Design review of a minibinder against a bacterial phosphoesterase

The starting design was an 88-residue helical minibinder that sat with its third and fourth helices against a bacterial phosphoesterase. Nothing was measured in a lab: both the structures and the effect of each change came from computational prediction.

Target sequence, possibly one domain of the protein: MDEQDYTIGIISDTHGLLRPGVSTVFQDVDLIIHAGDIGSQSVLNELKSMSTVVAVRGNMDHEAWARGLPLTEVAEIGKSLVYVLHDVSRLDLEPSSSGFLAVINGHTHRPLIKKQNGVLYVNPGNSGPGSSNPTVALMHIKDGTLSARVETI

Starting binder sequence: MEKEAIRLMLEFVKEFAKKDFSEEERELLKKIERFFEKQLRKPKPNFKNASVIFQIFLRFVKSYEEGDEEAREDSMRILFKLLKFLER

The predicted pose of the binder on its target:
């Protein structure tokens, strides 16, 4: 059994801009999750140069390169399942009864970390152009415990 | 009570599978049926695993009924992925 600790970089709503500080904050992460509204293929490619990337399609990702992105995704991290979708208001399952430890989302541009019914909800906030307070999030799985924090970039 | 819930899930899948599907979709539905049948044969089925499969299956049902091809393909992809993960 793999009992490794994991560090996950969580980013959303880049809208075609990947800020230089992202590479510093996501140094040595095991996985990057992009919760949608990526904005350009170059952002996605740059993230893939840093780590393995799980990405979902946001409501603004309409171009041909983005049509291959899934609407929702299940990320397997060790023995843990994490659910990913852009707009949490469109969540159509009960994560606690489904065995998901976390739900990763974006869309609102407001960073939020809350725990509800044993499930950690993470919105990394807005990292894109025009944000006066751009953020990402880091999530840790350590000794079977999930935690997350918002990081200003 | 968990086994009875899983039996009802399986019955729903079997009834839904009588509709028209592509070959890939028929294979998925058979995999889902086999998954629930396996759970029912266990002394202690994994209800959380059955629940996640069934909840995503209900998304597939809704997308089929509404003609939402993108959601239908997405739910099918997730179901295949979950079934593979949960077999380990």

Binder helix 3 followed the target from Asp92 to Phe100, a stretch of loop containing a short helix, and also reached target Thr72 and Tyr83. Helix 4 ran along a target loop and strand from Pro70 to Glu76, with further contacts to target Arg57 and Leu81. Every change below was made in the binder.

1. The first round tried V52L in helix 3, where the valine rested against target Ser98 and Phe100. Predicted affinity was essentially unchanged, and the starting design remained the current lead. Leucine met the same residues, while binder Ser51 lost its hydrogen bond to the backbone of target Ser97. The site appeared to have room for a longer aliphatic side chain, with no net benefit in this design.

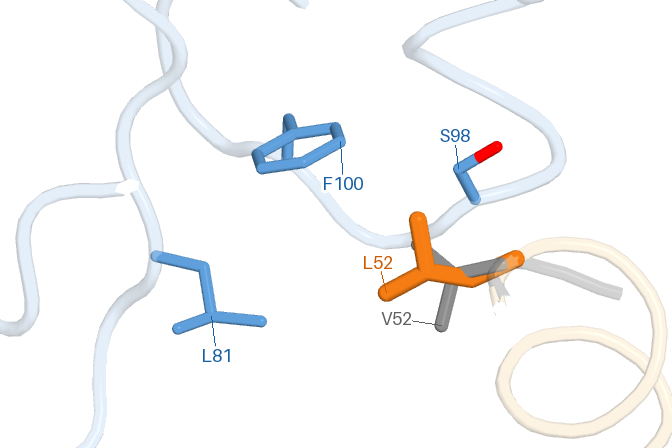
V52L near target Leu81, Ser98 and Phe100, with the old side chain in gray, the new one in orange and target residues in blue. Here and below, any dashes link polar atoms that lie close in one sampled model; some don't hold up in repeat predictions, and the text doesn't count them.

2. I78L changed a helix 4 isoleucine that lay against Glu73 and Val74 on the target strand. Predicted affinity increased, and this variant became the current lead. Leu78 kept the contact with target Val74 but not with Glu73, so added contacts did not explain the gain. Leucine generally suits a helix better than beta-branched isoleucine, which may have helped.

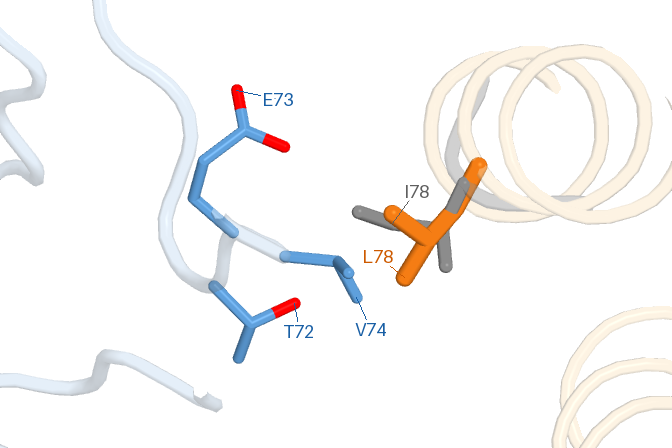
I78L beside target Thr72, Glu73 and Val74.

3. R59K replaced the helix 3 arginine that hydrogen-bonded to target Thr72 and Tyr83 and formed a salt bridge with Asp92. The result was a large decrease in predicted affinity, and the change was dropped. Lysine lay against Asp92 and kept the salt bridge, but the hydrogen bonds were gone, as was the contact between binder Val52 and target Phe100. Positive charge alone seemed insufficient, probably because lysine's single amine cannot span the partners that arginine's broad guanidinium group can.

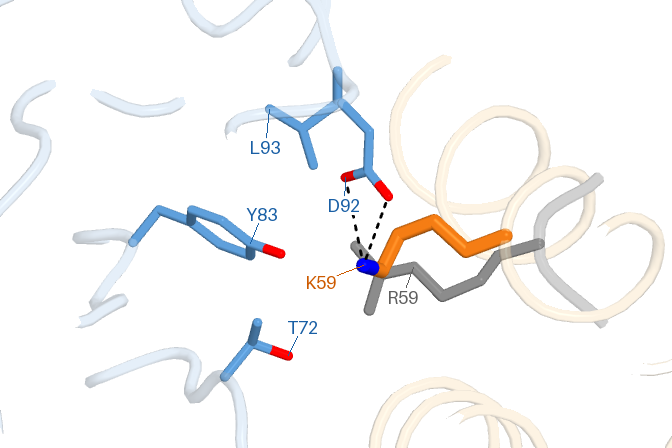
R59K among target Thr72, Tyr83, Asp92 and Leu93.

4. A50V/A71V enlarged alanines in helices 3 and 4, neither of which had a consistent contact with the target. The pair increased predicted affinity, and both changes entered the current lead. Val50 still had no settled partner, and Val71 only grazed target Leu71. Nearby, binder Asp74 gained packing against target Leu71 and a hydrogen bond to the backbone of Thr72. Helix 4 may have seated more closely, but neither valine was tested alone.

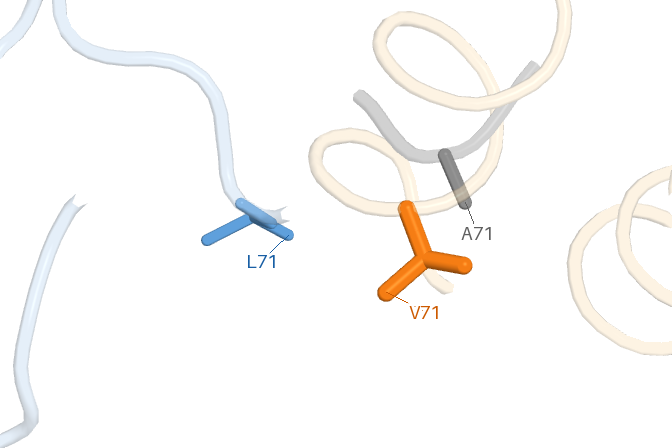
The binder's A71V change next to target Leu71.

5. R59L put a hydrophobic side chain in place of the arginine linking target Thr72, Tyr83 and Asp92. Predicted affinity decreased sharply, so the current lead stood. Leu59 rested against Asp92 without any polar bond, and binder Ile56 lost its contact with target Leu93. The likely cost was leaving the target's carboxylate and hydroxyl groups beside a side chain unable to pair with them.

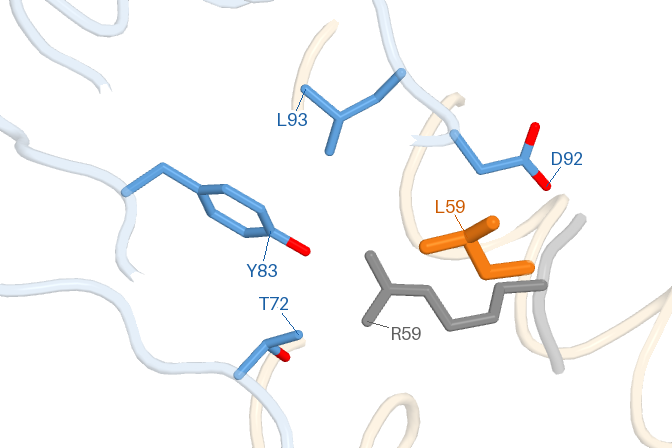
R59L with target Thr72, Tyr83, Asp92 and Leu93.

6. I56V/R88M altered a helix 3 isoleucine that touched target Leu93 and the C-terminal arginine, which formed a salt bridge with target Glu76. A decrease in predicted affinity followed, and neither change was kept. The shorter Val56 scarcely reached Leu93, and Met88 made no lasting contact. Weaker hydrophobic packing, the missing charge pair or both could have been responsible.

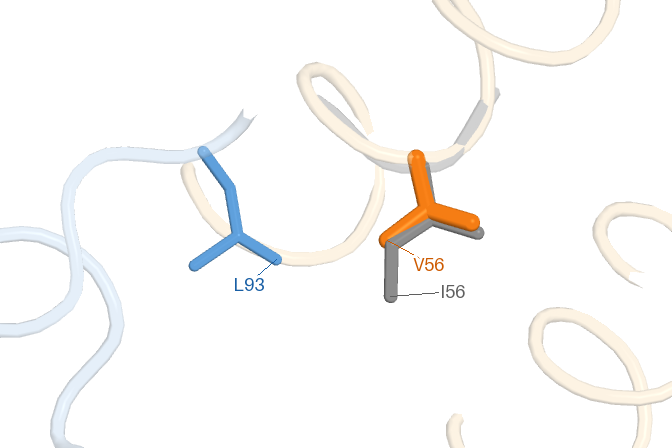
I56V next to target Leu93.

7. R59M/E70D changed the arginine bonded to target Thr72, Tyr83 and Asp92, along with a helix 4 glutamate that paired with target Arg57 and lay against Leu71. Predicted affinity decreased greatly, and the current lead was retained. Met59 packed against target Asp92 and Leu93 without polar bonds, Asp70 only brushed its former partners, and binder Ile56 came away from Leu93. The earlier rounds suggested that losing arginine could account for much of this, leaving the cost of the shorter acid unknown.

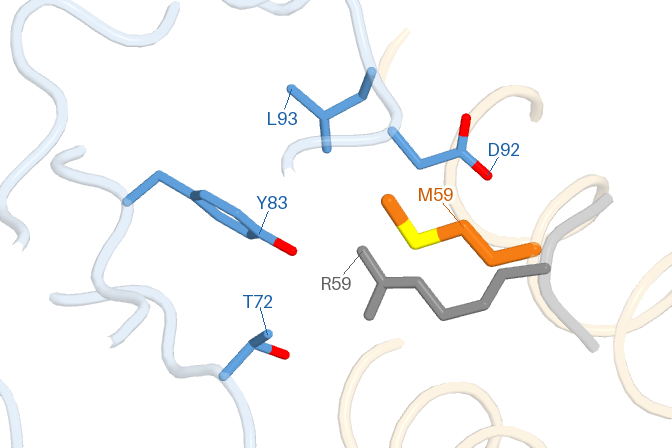
R59M among target Thr72, Tyr83, Asp92 and Leu93.

8. V52L was tried again, now on a design carrying I78L/A50V/A71V, in which the valine still touched target Ser98 and Phe100. Predicted affinity increased, and Leu52 joined the current lead. Its partners stayed the same, while binder Asp74 gained contact with target Pro70 and binder Ile56 lost contact with target Leu93. These shifts did not clearly explain the difference from round 1. The intervening changes may have adjusted the pose enough for leucine to fit better, a reason to retest neutral changes once their surroundings differ.

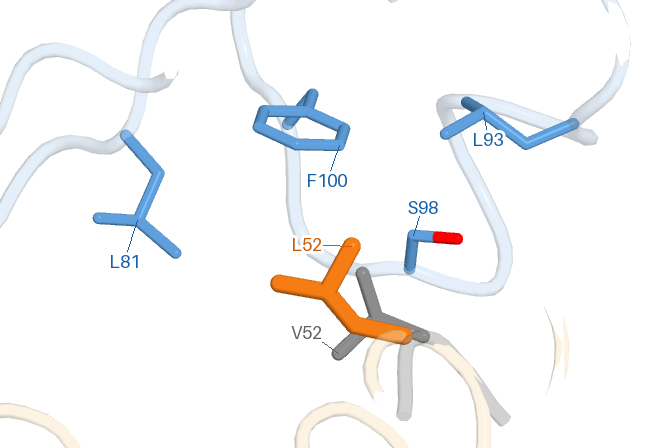
V52L near target Leu81, Leu93, Ser98 and Phe100.

9. R59A/D74R removed the arginine bonded to target Thr72, Tyr83 and Asp92 and placed one in helix 4. There, binder Asp74 had packed against target Pro70 and Leu71 and hydrogen-bonded to the Leu71 backbone and to both the backbone and side chain of Thr72. Predicted affinity decreased steeply, and the variant was set aside. The binder could not be placed on the target with confidence, so no new contacts could be read. Arginine at 74 probably could neither replace Arg59 nor accept hydrogen bonds as aspartate does.

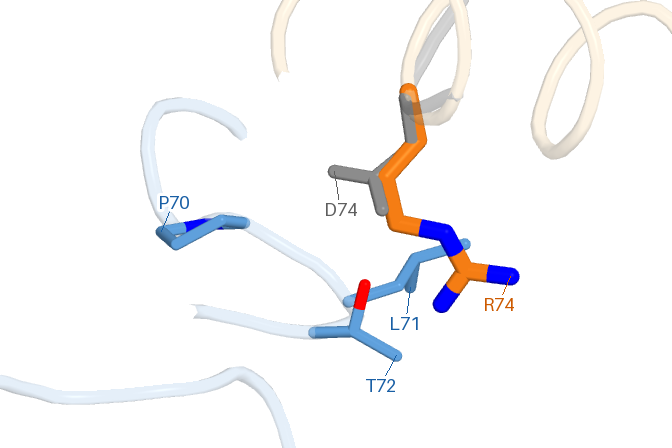
D74R by target Pro70, Leu71 and Thr72, with the variant overlaid on the earlier design's pose.

10. R77Y/L78N changed neighbors in helix 4. Arg77 had touched target Pro70, hydrogen-bonded to the Thr72 backbone and formed a salt bridge with Glu73, while Leu78 lay against target Val74. Together the changes caused a large decrease in predicted affinity and were discarded. Tyr77 packed against Pro70 and Glu73 and hydrogen-bonded to the latter, and Asn78 touched Val74 and hydrogen-bonded to its backbone and to Thr72. Elsewhere, binder Glu70 gained packing with target Arg57, while binder Lys48 and Asp74 lost target Gly99 and Pro70, respectively. The new hydrogen bonds apparently did not repay the loss of a salt bridge and a hydrophobic side chain, perhaps because polar groups must shed water to form them.

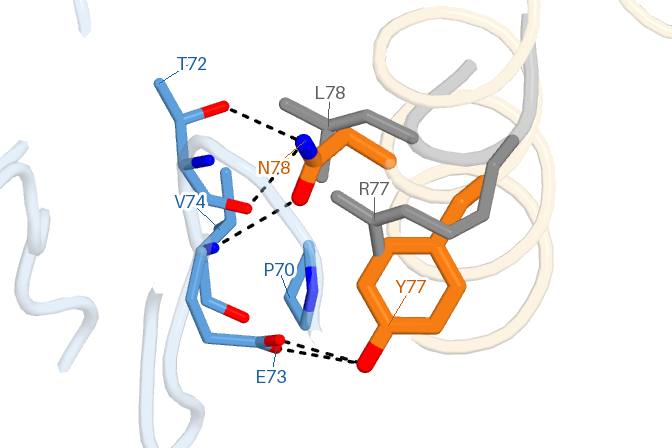
R77Y/L78N along target Pro70, Thr72, Glu73 and Val74.

11. R59L was repeated with Leu52 now present, again replacing the arginine that joined target Thr72, Tyr83 and Asp92. Predicted affinity once more decreased sharply, and arginine stayed. Leu59 merely lay against Asp92, and binder Asp74 lost contact with target Pro70. Binder Lys62 picked up a salt bridge to target Asp92, Gln55 a hydrogen bond to target Ser97, and Leu78 a contact with target Glu73. As in round 3, giving Asp92 a lysine partner seemed no substitute for arginine's whole network.

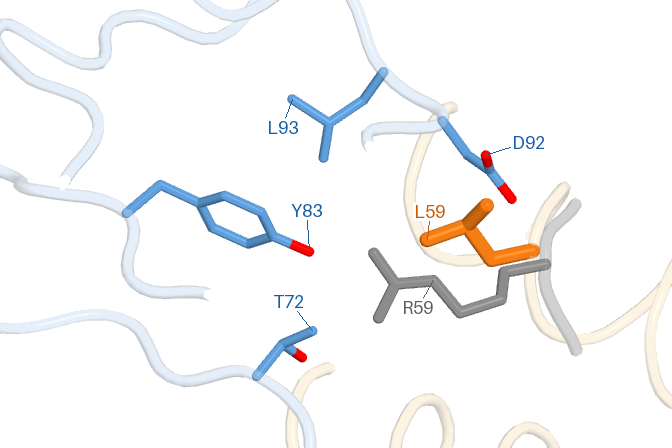
R59L beside target Thr72, Tyr83, Asp92 and Leu93.

12. R77S/K81L replaced the helix 4 residues that formed salt bridges with target Glu73. Arg77 also met target Pro70 and the Thr72 backbone, and Lys81 hydrogen-bonded to the backbone of target Val74. Predicted affinity decreased by a wide margin, leaving the current lead in place. Ser77 had no stable contact, and Leu81 only skimmed Glu73 and Val74. Binder Leu78 and Phe85 gained packing against target Glu73 and Val74, respectively. This strand probably needed long, basic partners, although the effects of the two changes could not be separated.

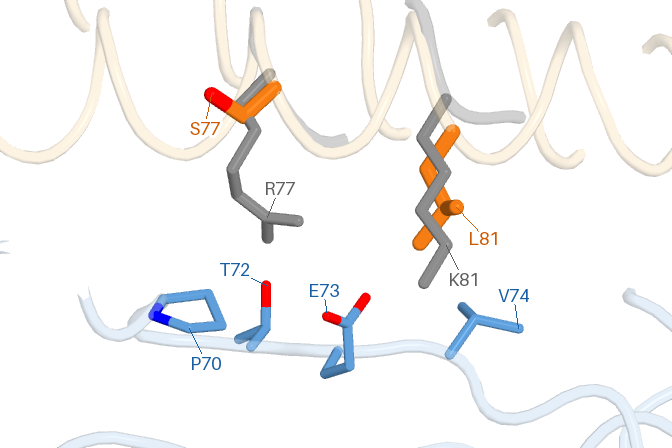
R77S/K81L along target Pro70, Thr72, Glu73 and Val74.

13. D74N swapped an acid for an amide where helix 4 packed against target Pro70 and Leu71 and hydrogen-bonded to Leu71 and Thr72. The decrease in predicted affinity was large, and aspartate was retained. Asn74 lost the hydrogen bonds and made only glancing contact with Pro70 and Leu71. Binder Arg77 also lost its bonds to target Thr72 and Glu73, and binder Lys48 left target Gly99. A carboxylate accepts hydrogen bonds through both oxygens, so replacing one with a donor and removing the charge may have loosened this whole part of the helix.

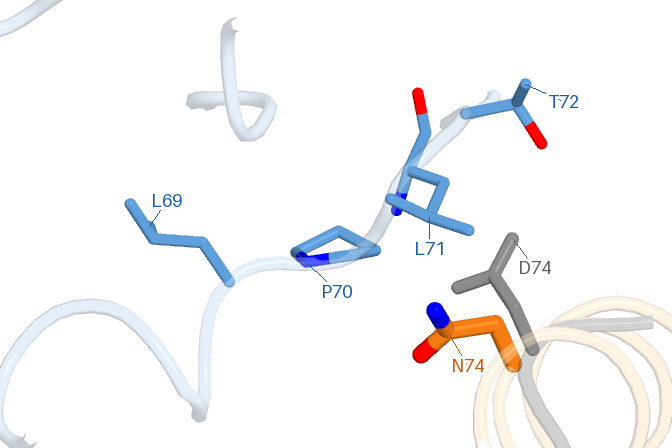
D74N near target Leu69, Pro70, Leu71 and Thr72.

14. K48F introduced an aromatic ring in helix 3, where lysine had touched target Gly99. Predicted affinity stayed about level, and the change was not carried forward. Phe48 spread across target Ser97, Ser98 and Gly99, and binder Ser51 gained a hydrogen bond to Ser97. These small residues may have offered too little hydrophobic surface for the wider contact to matter.

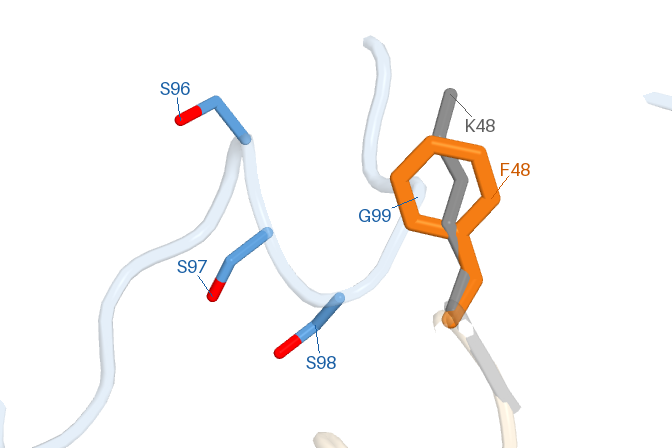
K48F over target Ser96, Ser97, Ser98 and Gly99.

15. K48Y/F85M changed the same lysine beside target Gly99, plus a helix 4 phenylalanine that rested against target Glu76 and Leu81. An increase in predicted affinity made this variant the current lead. Tyr48 covered target Ser97, Ser98 and Gly99, as phenylalanine had, while Met85 kept Glu76 and exchanged Leu81 for target Val74. Tyrosine's hydroxyl may have suited the polar surroundings, or flexible methionine may have fitted the strand better, but neither change was isolated.

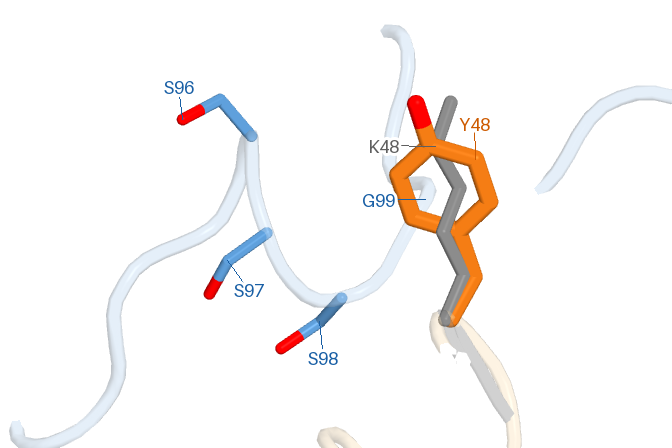
K48Y over target Ser96, Ser97, Ser98 and Gly99.

The best design overall came from round 15 and carried K48Y/A50V/V52L/A71V/I78L/F85M. Its predicted affinity showed a large increase over the start, and its interface was modelled with confidence.

Final binder sequence: MEKEAIRLMLEFVKEFAKKDFSEEERELLKKIERFFEKQLRKPKPNFYNVSLIFQIFLRFVKSYEEGDEEVREDSMRLLFKLLKMLER

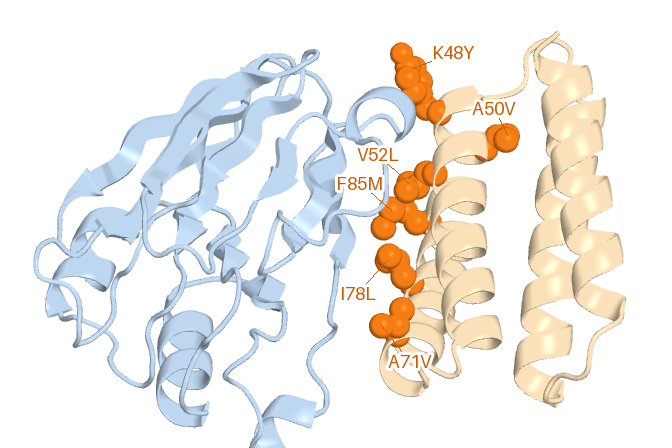
The whole final complex, with the target in pale blue, the binder in pale orange and side chains that differ from the start as orange spheres.

Against this target, the predictions favored keeping a precise polar core. Binder position 59 called for arginine to join target Thr72, Tyr83 and Asp92, and position 74 for aspartate to hold the loop at target Leu71 and Thr72. Even lysine and asparagine, their close relatives, sharply decreased predicted affinity. Long, basic residues at binder positions 77 and 81 appeared to suit target Glu73 and the adjacent backbone, though that evidence came from paired changes. The same caution applied to binder Glu70 and Arg88, which paired with target Arg57 and Glu76. Binder Gln55, against target Leu93, Glu94 and Ser98, and binder Leu82, against target Val74, were never varied.

Around that core, the predictions favored modest adjustments in packing: leucine at binder position 78 against target Val74 and, once other changes were present, leucine at 52 against target Ser98 and Phe100. Binder Val50 with Val71, and Tyr48 with Met85, were supported only as pairs. The predictions disfavored trading the core's charged side chains for neutral ones, even when new contacts formed in their place.